The target, a WXG100 family type VII secretion target from Nocardia: MADKVEFDEHLFRGAAAKTGHVNDRVTSIMDTLKASVESHHGCWGHDTIGTTFANGQDGSGGYIKSSKLLTDNGDAVADGFANMSQSQVETAEFLHNMELDNRYGLR

The starting design, an 89-residue minibinder: QNDASAEKAFKYAREANKIANNINKSARKRDKKRVRKLSEKLLKILRKARSASGIFADMFKAIAESAIVVLEAFFPDDGELAEELEEFV

Backbone model:
């Protein structure tokens, strides 16, 4: 098991390694967004979005409006990040192959 | 302002995500000019969203990282755009 981990680190040099780290971050963000949407409780932070949800921004008892805003926009962004995660995997494979082509003559 | 800020943050996140997906698509087509143009547009969006915090800041960081990977692969001799995007990482 230790040799597999060390071997994988050597394979992820350059663009492939950086793409792998981005993909991990994108996946984590997507999971957090989906969980926040499903609970209707934000891990949105205490920024403007969290404040808007808590305070009912327009003052009209916009309680339901704030929940719908969070749900609809959260779903749309989560879908966008799912697409980005898939696109980043495909791009990682492309960049990895391009890097191998560049290194062809060094062997 | 508060209500505009919330919708603005979501708007910027959706726009930036769309641009990042198009950068990745253009990279797989080896379209360097489009990669560069889209990365310039992304930089403008990220600058407008600079004040974001929490999960939105994390979103923009991941989006910038995605573009930087592509830019470094396609423009190894001209790191100007990648360096500007690193401000958000």
């Amino acid at each position: 098991m230790a040799d597999k981990v060390e071997f994988d680190e050597h394979l992820f040099r350059g663009a492939a390694a950086k793409t792998g780290h981005v993909n991990d971050r994108v996946t984590s963000i997507m999971d957090t967004l989906k969980a926040s949407v499903e609970s209707h409780h934000g891990c949105w932070g205490h920024d403007t979005i969290g404040t808007t949800f808590a305070n009912g921004q327009d003052g009209s008892g916009g309680y339901i409006k704030s929940s719908k805003l969070l749900t609809d926009n959260g779903d749309a962004v989560a879908d966008g990040f799912a697409n980005m995660s898939q696109s980043q995997v495909e791009t990682a494979e492309f960049l990895h192959n391009m890097e191998l082509d560049n290194r062809y003559g060094l062997r | 302002q508060n209500d505009a800020s919330a919708e603005k943050a979501f708007k910027y996140a959706r726009e930036a995500n769309k641009i990042a997906n198009n950068i990745n698509k253009s990279a797989r087509k080896r379209d360097k000019k489009r990669v560069r143009k889209l990365s310039e547009k992304l930089l403008k969006i990220l600058r407008k969203a600079r004040s974001a915090s929490g999960i939105f800041a994390d979103m923009f960081k991941a989006i910038a990282e995605s573009a930087i990977v592509v830019l470094e692969a396609f423009f190894p001799d001209d790191g100007e755009l990648a360096e500007e995007l690193e401000e958000f990482v």

The site lay along the target's helices, where hydrophobic residues such as V77, F81 and M84 were bordered by charged ones such as K18, R25 and E90. The binder faced it mainly with helices 1 and 3. All structures and binding effects here were model predictions, and experiments might show otherwise. Every mutation was made in the binder, and each mutant was compared with the template, the best design up to that point.

## Mutant 1: R28E, I63P

With R28E in helix 1 and I63P in helix 3, computed binding went down. R28 had hydrogen-bonded to target S87 and T91 and formed a salt bridge with E90, while I63 had packed on target F81 and M84. The mutant had no reliable pose, but charge repulsion from E90 and a proline-strained helix were both plausible causes.

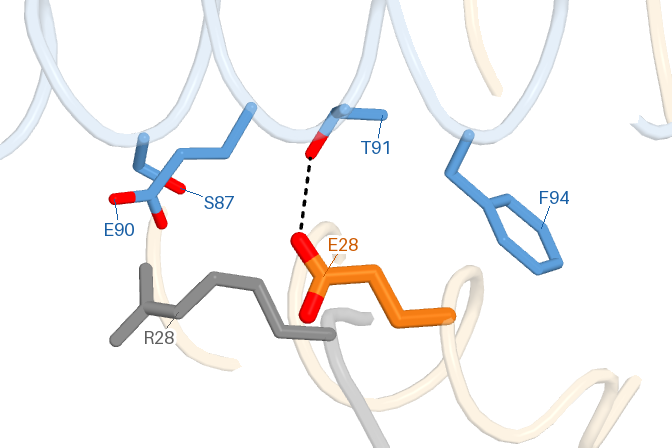
R28E beside target S87, E90, T91 and F94, with the old side chain gray, the new one orange and target residues blue. Here and below, any dashes link polar atoms that lie close in one sampled model; the discussion ignores those that don't recur across predictions.

## Mutant 2: N24Q, R28Y, E72Q

Computed binding also fell with N24Q and R28Y in helix 1 and E72Q in helix 3. N24 had only grazed the target, but the other mutations removed the charges that paired R28 with target E90 and E72 with target K18. Those losses may explain why the complex could not be modelled with confidence.

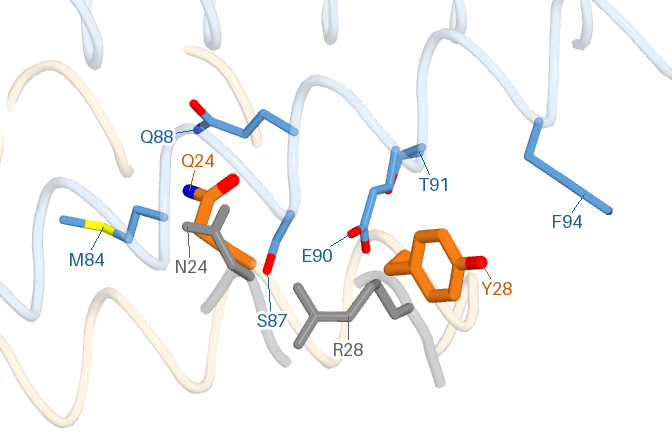
R28Y and N24Q near target S87, Q88, E90 and T91.

## Mutant 3: F10H, R28G, A62V

F10H and R28G in helix 1, with A62V in helix 3, sent computed binding far down and left the pose uncertain. F10 had packed on target L70, N73 and V77, a largely nonpolar patch probably less suited to histidine. Glycine removed the side chain at 28 altogether, while valine added bulk where A62 had lightly touched the target.

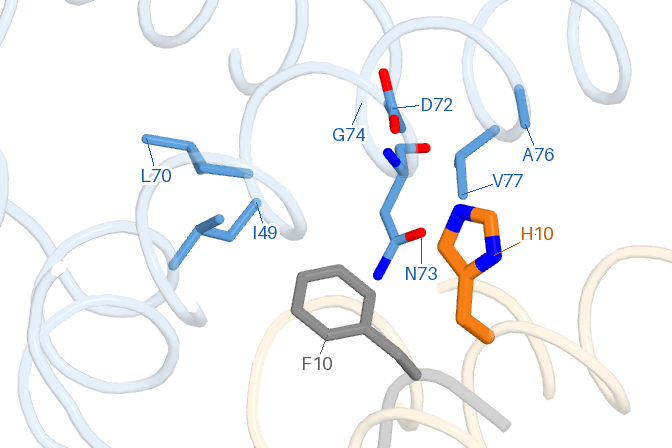
F10H among target L70, N73, G74 and V77.

## Mutant 4: A6M, N17H, R28K

The helix 1 mutations A6M, N17H and R28K lowered computed binding. A6 had rested on target I49, and N17 on target G80 and F81; both were replaced by larger residues. Lysine kept the charge at 28 but lacked arginine's broad hydrogen-bonding group. Without a dependable pose, these effects could not be separated.

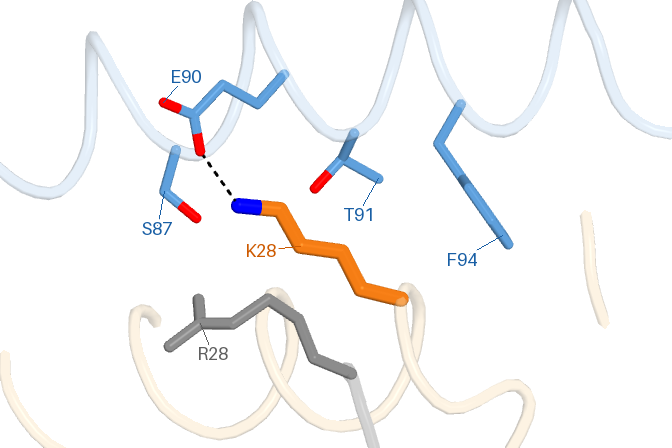
R28K near target S87, E90, T91 and F94.

## Mutant 5: E72P, F74Q

E72P and F74Q, both in helix 3, left computed binding about level, and the template stayed. The salt bridge from E72 to target K18 disappeared, as did the faint contact of F74 with target F94 and L95. Some packing was lost elsewhere, while binder N21 gained a hydrogen bond to the target G80 backbone. That salt bridge thus seemed dispensable.

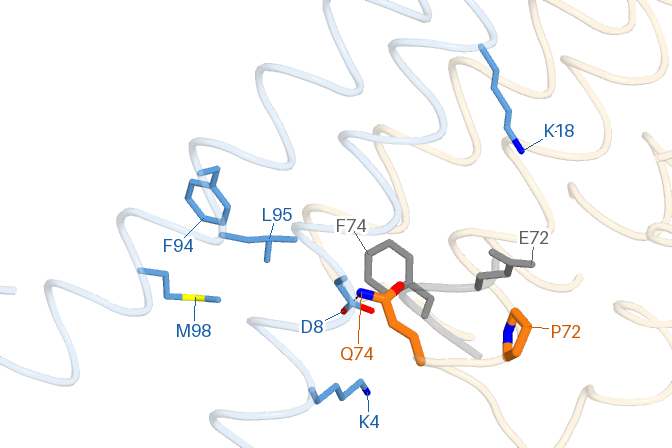
F74Q and E72P with target K18, F94, L95 and M98.

## Mutant 6: F10I, R30K, I55A

Computed binding dropped with F10I in helix 1, R30K in the following loop and I55A in helix 3. No pose was trustworthy. Each mutation shrank a packing side chain: F10 had lain on target L70 and V77, R30 on target F94, and I55 on target I29, T32 and L33. Reduced burial was a likely cost.

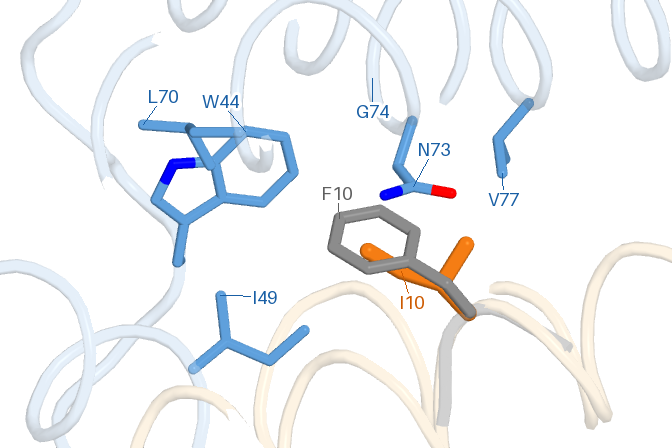
F10I near target L70, N73 and V77, with the mutant laid onto the template's pose.

## Mutant 7: N21R, N24S, S66D

N21R and N24S in helix 1, together with S66D in helix 3, brought computed binding down steeply. N21 had hydrogen-bonded to the backbone of target M84, and S66 to target Q88; N24 had made little contact. Two new charges may have been hard to accommodate here, though the model gave no firm pose to confirm it.

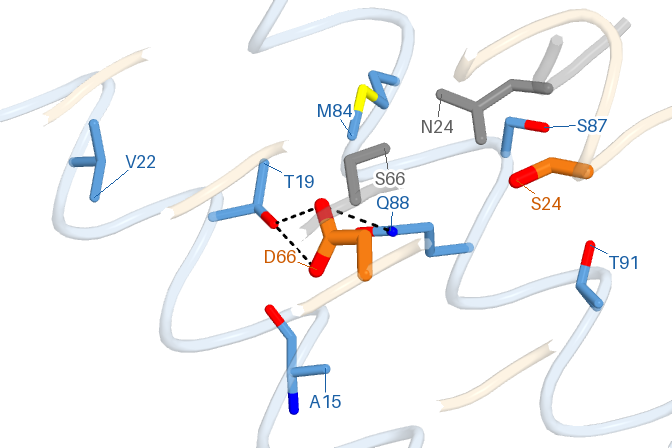
S66D and N24S near target M84, S87, Q88 and T91.

## Mutant 8: F10L, S66I

Pairing F10L in helix 1 with S66I in helix 3 took computed binding down, and the binder's placement became unclear. Leucine kept position 10 hydrophobic but perhaps covered target L70 and V77 less well than a flat ring. Isoleucine could not replace the hydrogen bond from S66 to target Q88.

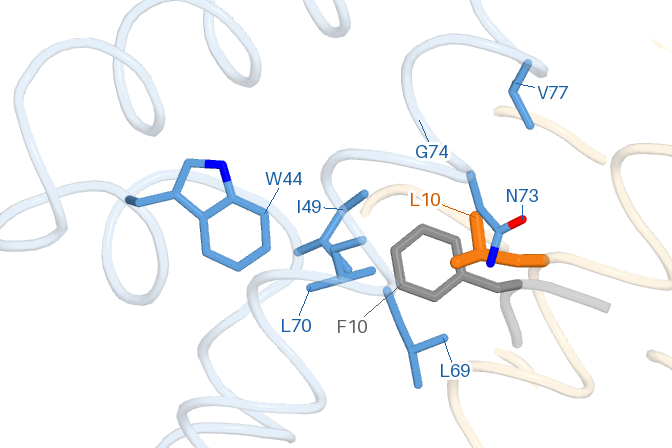
F10L beside target L70, N73, G74 and V77.

## Mutant 9: E7N, D58E, V69L

With E7N in helix 1 and D58E and V69L in helix 3, computed binding went up, and this mutant became the template. N7 packed on target L69, which E7 had only brushed. D58 had lain against target I29, whereas the longer E58 formed a salt bridge with target R25. Binder position 69 moved from target A15, K18 and T19 to L11 and F12, plausibly better partners for a hydrophobic side chain. Binder E65 also gained a salt bridge with target K18.

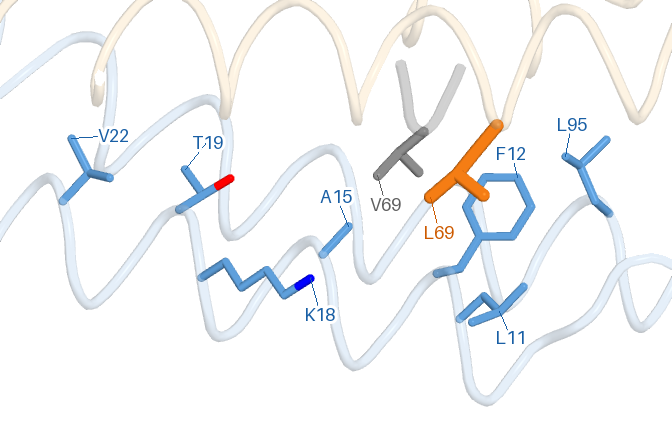
V69L among target L11, F12, A15, K18 and T19.

## Mutant 10: A6I, N21V, I55A

Computed binding declined with A6I and N21V in helix 1 and I55A in helix 3. Position 6 still scarcely reached target L70. V21 kept the packing on target M84 but lost the hydrogen bond to its backbone, and A55 gave up most of isoleucine's contact with target R25, V26 and I29. Either loss could have mattered.

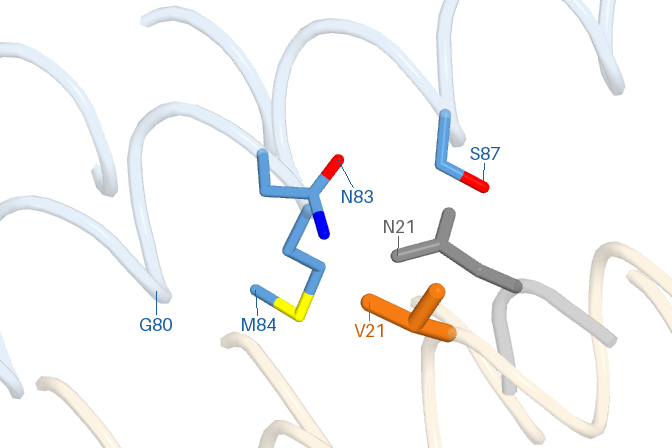
N21V beside target G80, N83, M84 and S87.

## Mutant 11: D3E, F10M, I63L

D3E and F10M in helix 1, plus I63L in helix 3, drove computed binding far down, with no credible pose. D3 had hydrogen-bonded to target S66, F10 had covered target L70, G74 and V77, and I63 had met target F81 and M84. All three mutations were chemically mild, suggesting that shape mattered at one or more of these positions.

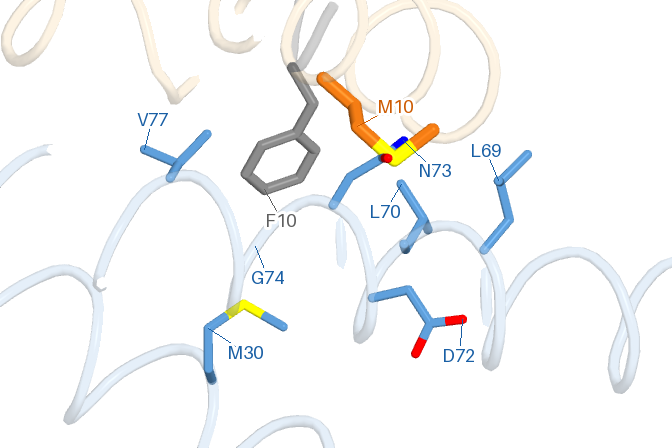
F10M near target L70, G74 and V77, with the mutant superposed on the template's pose.

## Mutant 12: A27Q, E58K, A73L

A large fall in computed binding followed A27Q in helix 1 with E58K and A73L in helix 3. The pose shifted. Both alanines had barely met the target; Q27 now packed on target F12, and L73 on target L11, F12 and A15. K58 lay on target I29, without the salt bridge to R25, and binder N21 and R28 lost hydrogen bonds. The new packing apparently did not compensate.

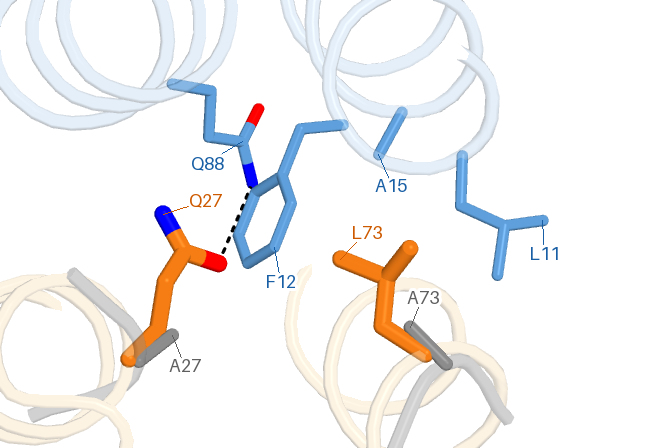
A73L and A27Q near target L11, F12, A15 and Q88, with the template laid onto the new pose.

## Mutant 13: M59A, F74L

Computed binding went down sharply with the helix 3 mutations M59A and F74L. M59 had packed among target V26, V77 and F81, and F74 against target L95. Alanine probably left a hydrophobic gap, although the unresolved pose and the second mutation kept this uncertain.

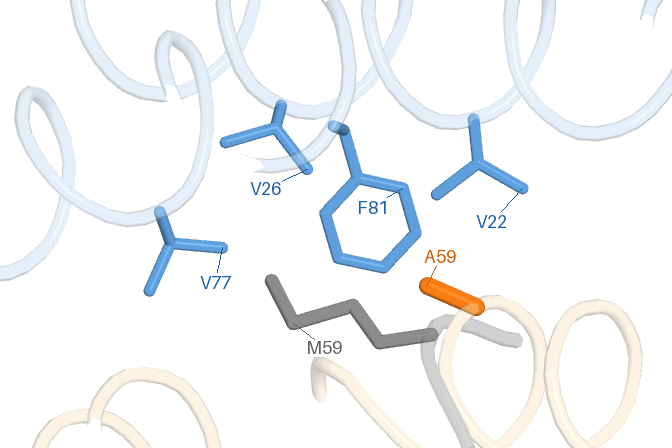
M59A among target V22, V26, V77 and F81, with the mutant laid onto the template's pose.

## Mutant 14: N17I, A73R

N17I in helix 1 and A73R in helix 3 raised computed binding, and both were carried forward. I17 gave up a hydrogen bond to the target G80 backbone but extended the packing on G80 and F81 to M84. Where A73 had just touched target L95, arginine packed on it, hydrogen-bonded to its backbone and formed salt bridges with target D8 and E99. Each residue seemed well matched to its surroundings, though neither was tested alone.

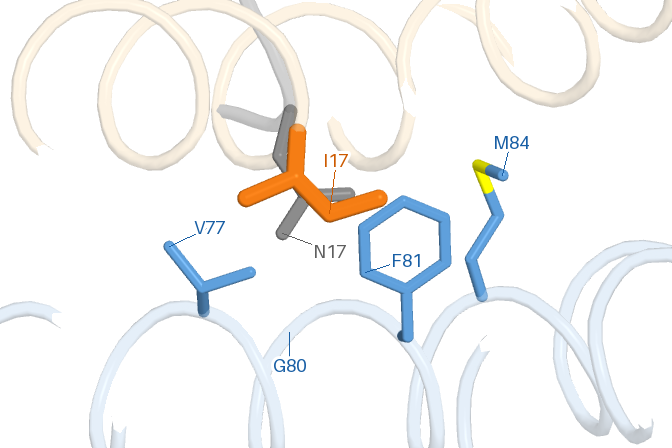
N17I against target V77, G80, F81 and M84.

## Mutant 15: R14L, M59I, A62P

Computed binding held roughly steady with R14L in helix 1 and M59I and A62P in helix 3, so none was adopted. L14 traded a hydrogen bond to target N73 for packing on V77, and P62 turned alanine's light contact into packing on target T19, V22 and F81. However, I59 kept target F81 but lost V26 and V77, and binder N21 lost its bonds to the target backbone. Gains and losses may have cancelled.

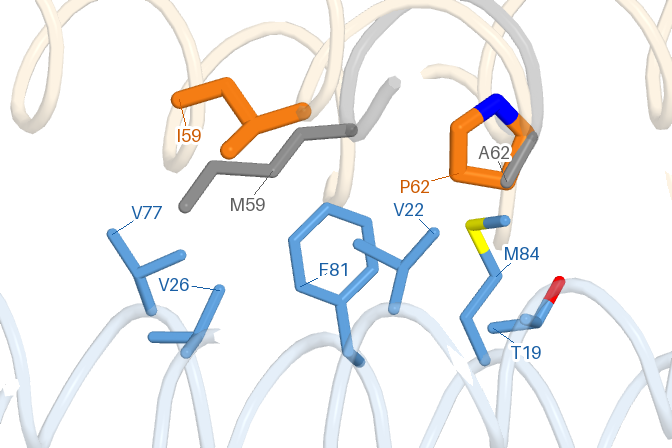
M59I and A62P near target T19, V22, V26, V77 and F81.

## Mutant 16: R14L, N21Q, A62P

R14L and N21Q in helix 1, with A62P in helix 3, moved computed binding up and gave a new template. L14 again packed on target A76 and V77, and P62 on target T19 and V22, while binder N7 took over hydrogen bonding to target N73. Q21 kept asparagine's bond to the target G80 backbone and its packing on N83 and M84, though not the bond to M84. The advantage over mutant 15 could have come from adding Q21, keeping M59, or both.

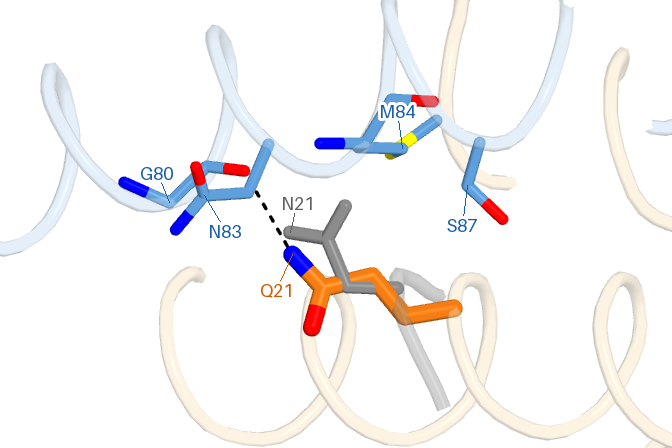
N21Q beside target G80, N83, M84 and S87.

## Mutant 17: N24S, S66Y

N24S in helix 1 and S66Y in helix 3 made little difference to computed binding, and the template was retained. Position 24 switched its hydrogen bond from target T91 to S87. Y66 packed on target F12, M84 and Q88, far more than serine had, but binder Q21 lost its bond to the target backbone, and binder R30 and I55 lost some packing, perhaps offsetting the gain.

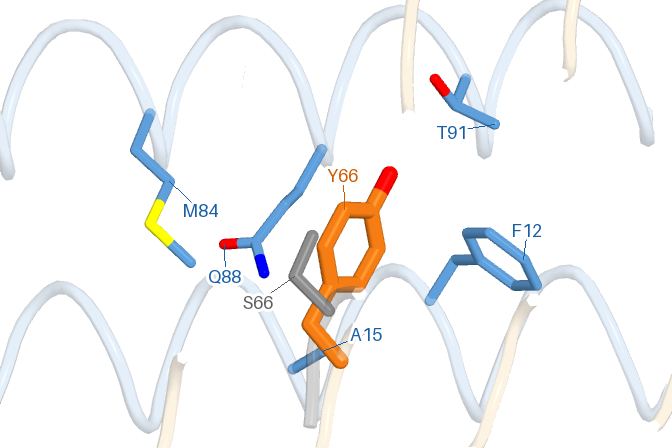
S66Y among target F12, A15, M84 and Q88.

## Mutant 18: N7L, E65V, L69K

Computed binding fell a long way with N7L in helix 1 and E65V and L69K in helix 3. L7 still packed on the target but could not hydrogen-bond to its N73, and V65 lost the salt bridge with target K18. K69 remained on target L11 and F12, placing a charge against hydrophobic side chains. All three changes plausibly contributed.

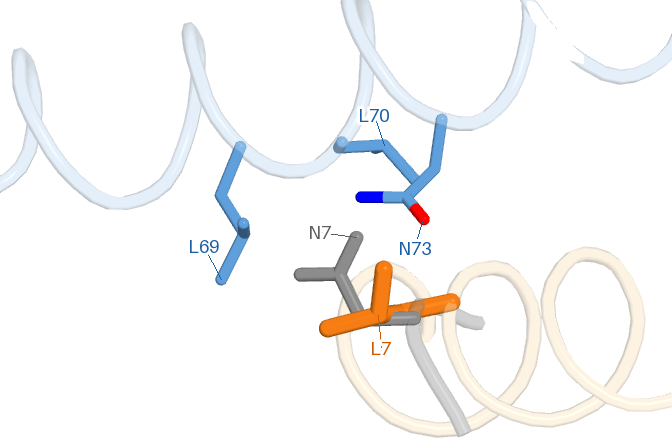
N7L beside target L69, L70 and N73.

## Mutant 19: K18S, N24S, S26A

The helix 1 mutations K18S, N24S and S26A took computed binding far down. Binder positions 18 and 26 had no stable target contact before or after, and S24 kept the hydrogen bond to target T91, though it lost the packing on Q88. Binder A20 and Q21 also lost contacts, but these changes did not readily explain so large a fall.

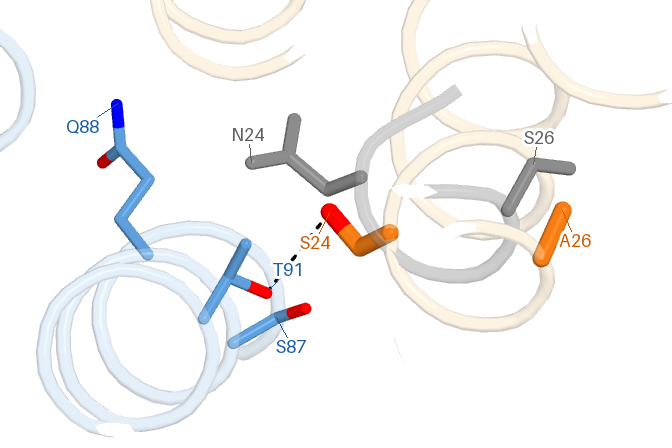
N24S and S26A with target S87, Q88 and T91.

## The design and its site

Mutant 16 was the best design overall: QNDASANKAFKYALEAIKIAQNINKSARKRDKKRVRKLSEKLLKILRKARSASGIFAEMFKPIAESAILVLERFFPDDGELAEELEEFV

It carried E7N, R14L, N17I, N21Q, D58E, A62P, V69L and A73R. Its computed binding was far above that of the starting design, and its interface was predicted with confidence.

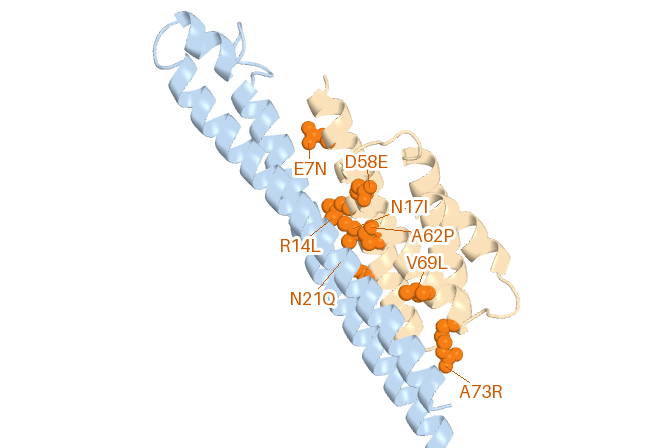
The whole final complex, with the target pale blue, the binder pale orange and side chains that differ from the start as orange spheres.

The predictions favored a hydrophobic core held by polar contacts at its edges, although mutations always came in groups and single assignments remained inferences. On helix 1, binder F10, L14 and I17 covered the target from L70 through V77 to M84. On helix 3, binder I55, M59, P62 and I63 packed around target V22, V26, I29 and F81, and binder L69 covered target L11 and F12.

At the edges, the favored design had amides at binder positions 7, 21 and 24, bonding to target N73, the G80 backbone and T91. It paired binder R28 with target S87, E90 and T91, binder E65 with target K18, and binder R73 with target D8.

The predictions argued against replacing binder F10, R28 or I63, since every mutant that did so went down, even with a similar residue. They also disfavored alanine at 55 or 59, lysine at 58 or 69, and side chains unable to hydrogen-bond at 7 or 21.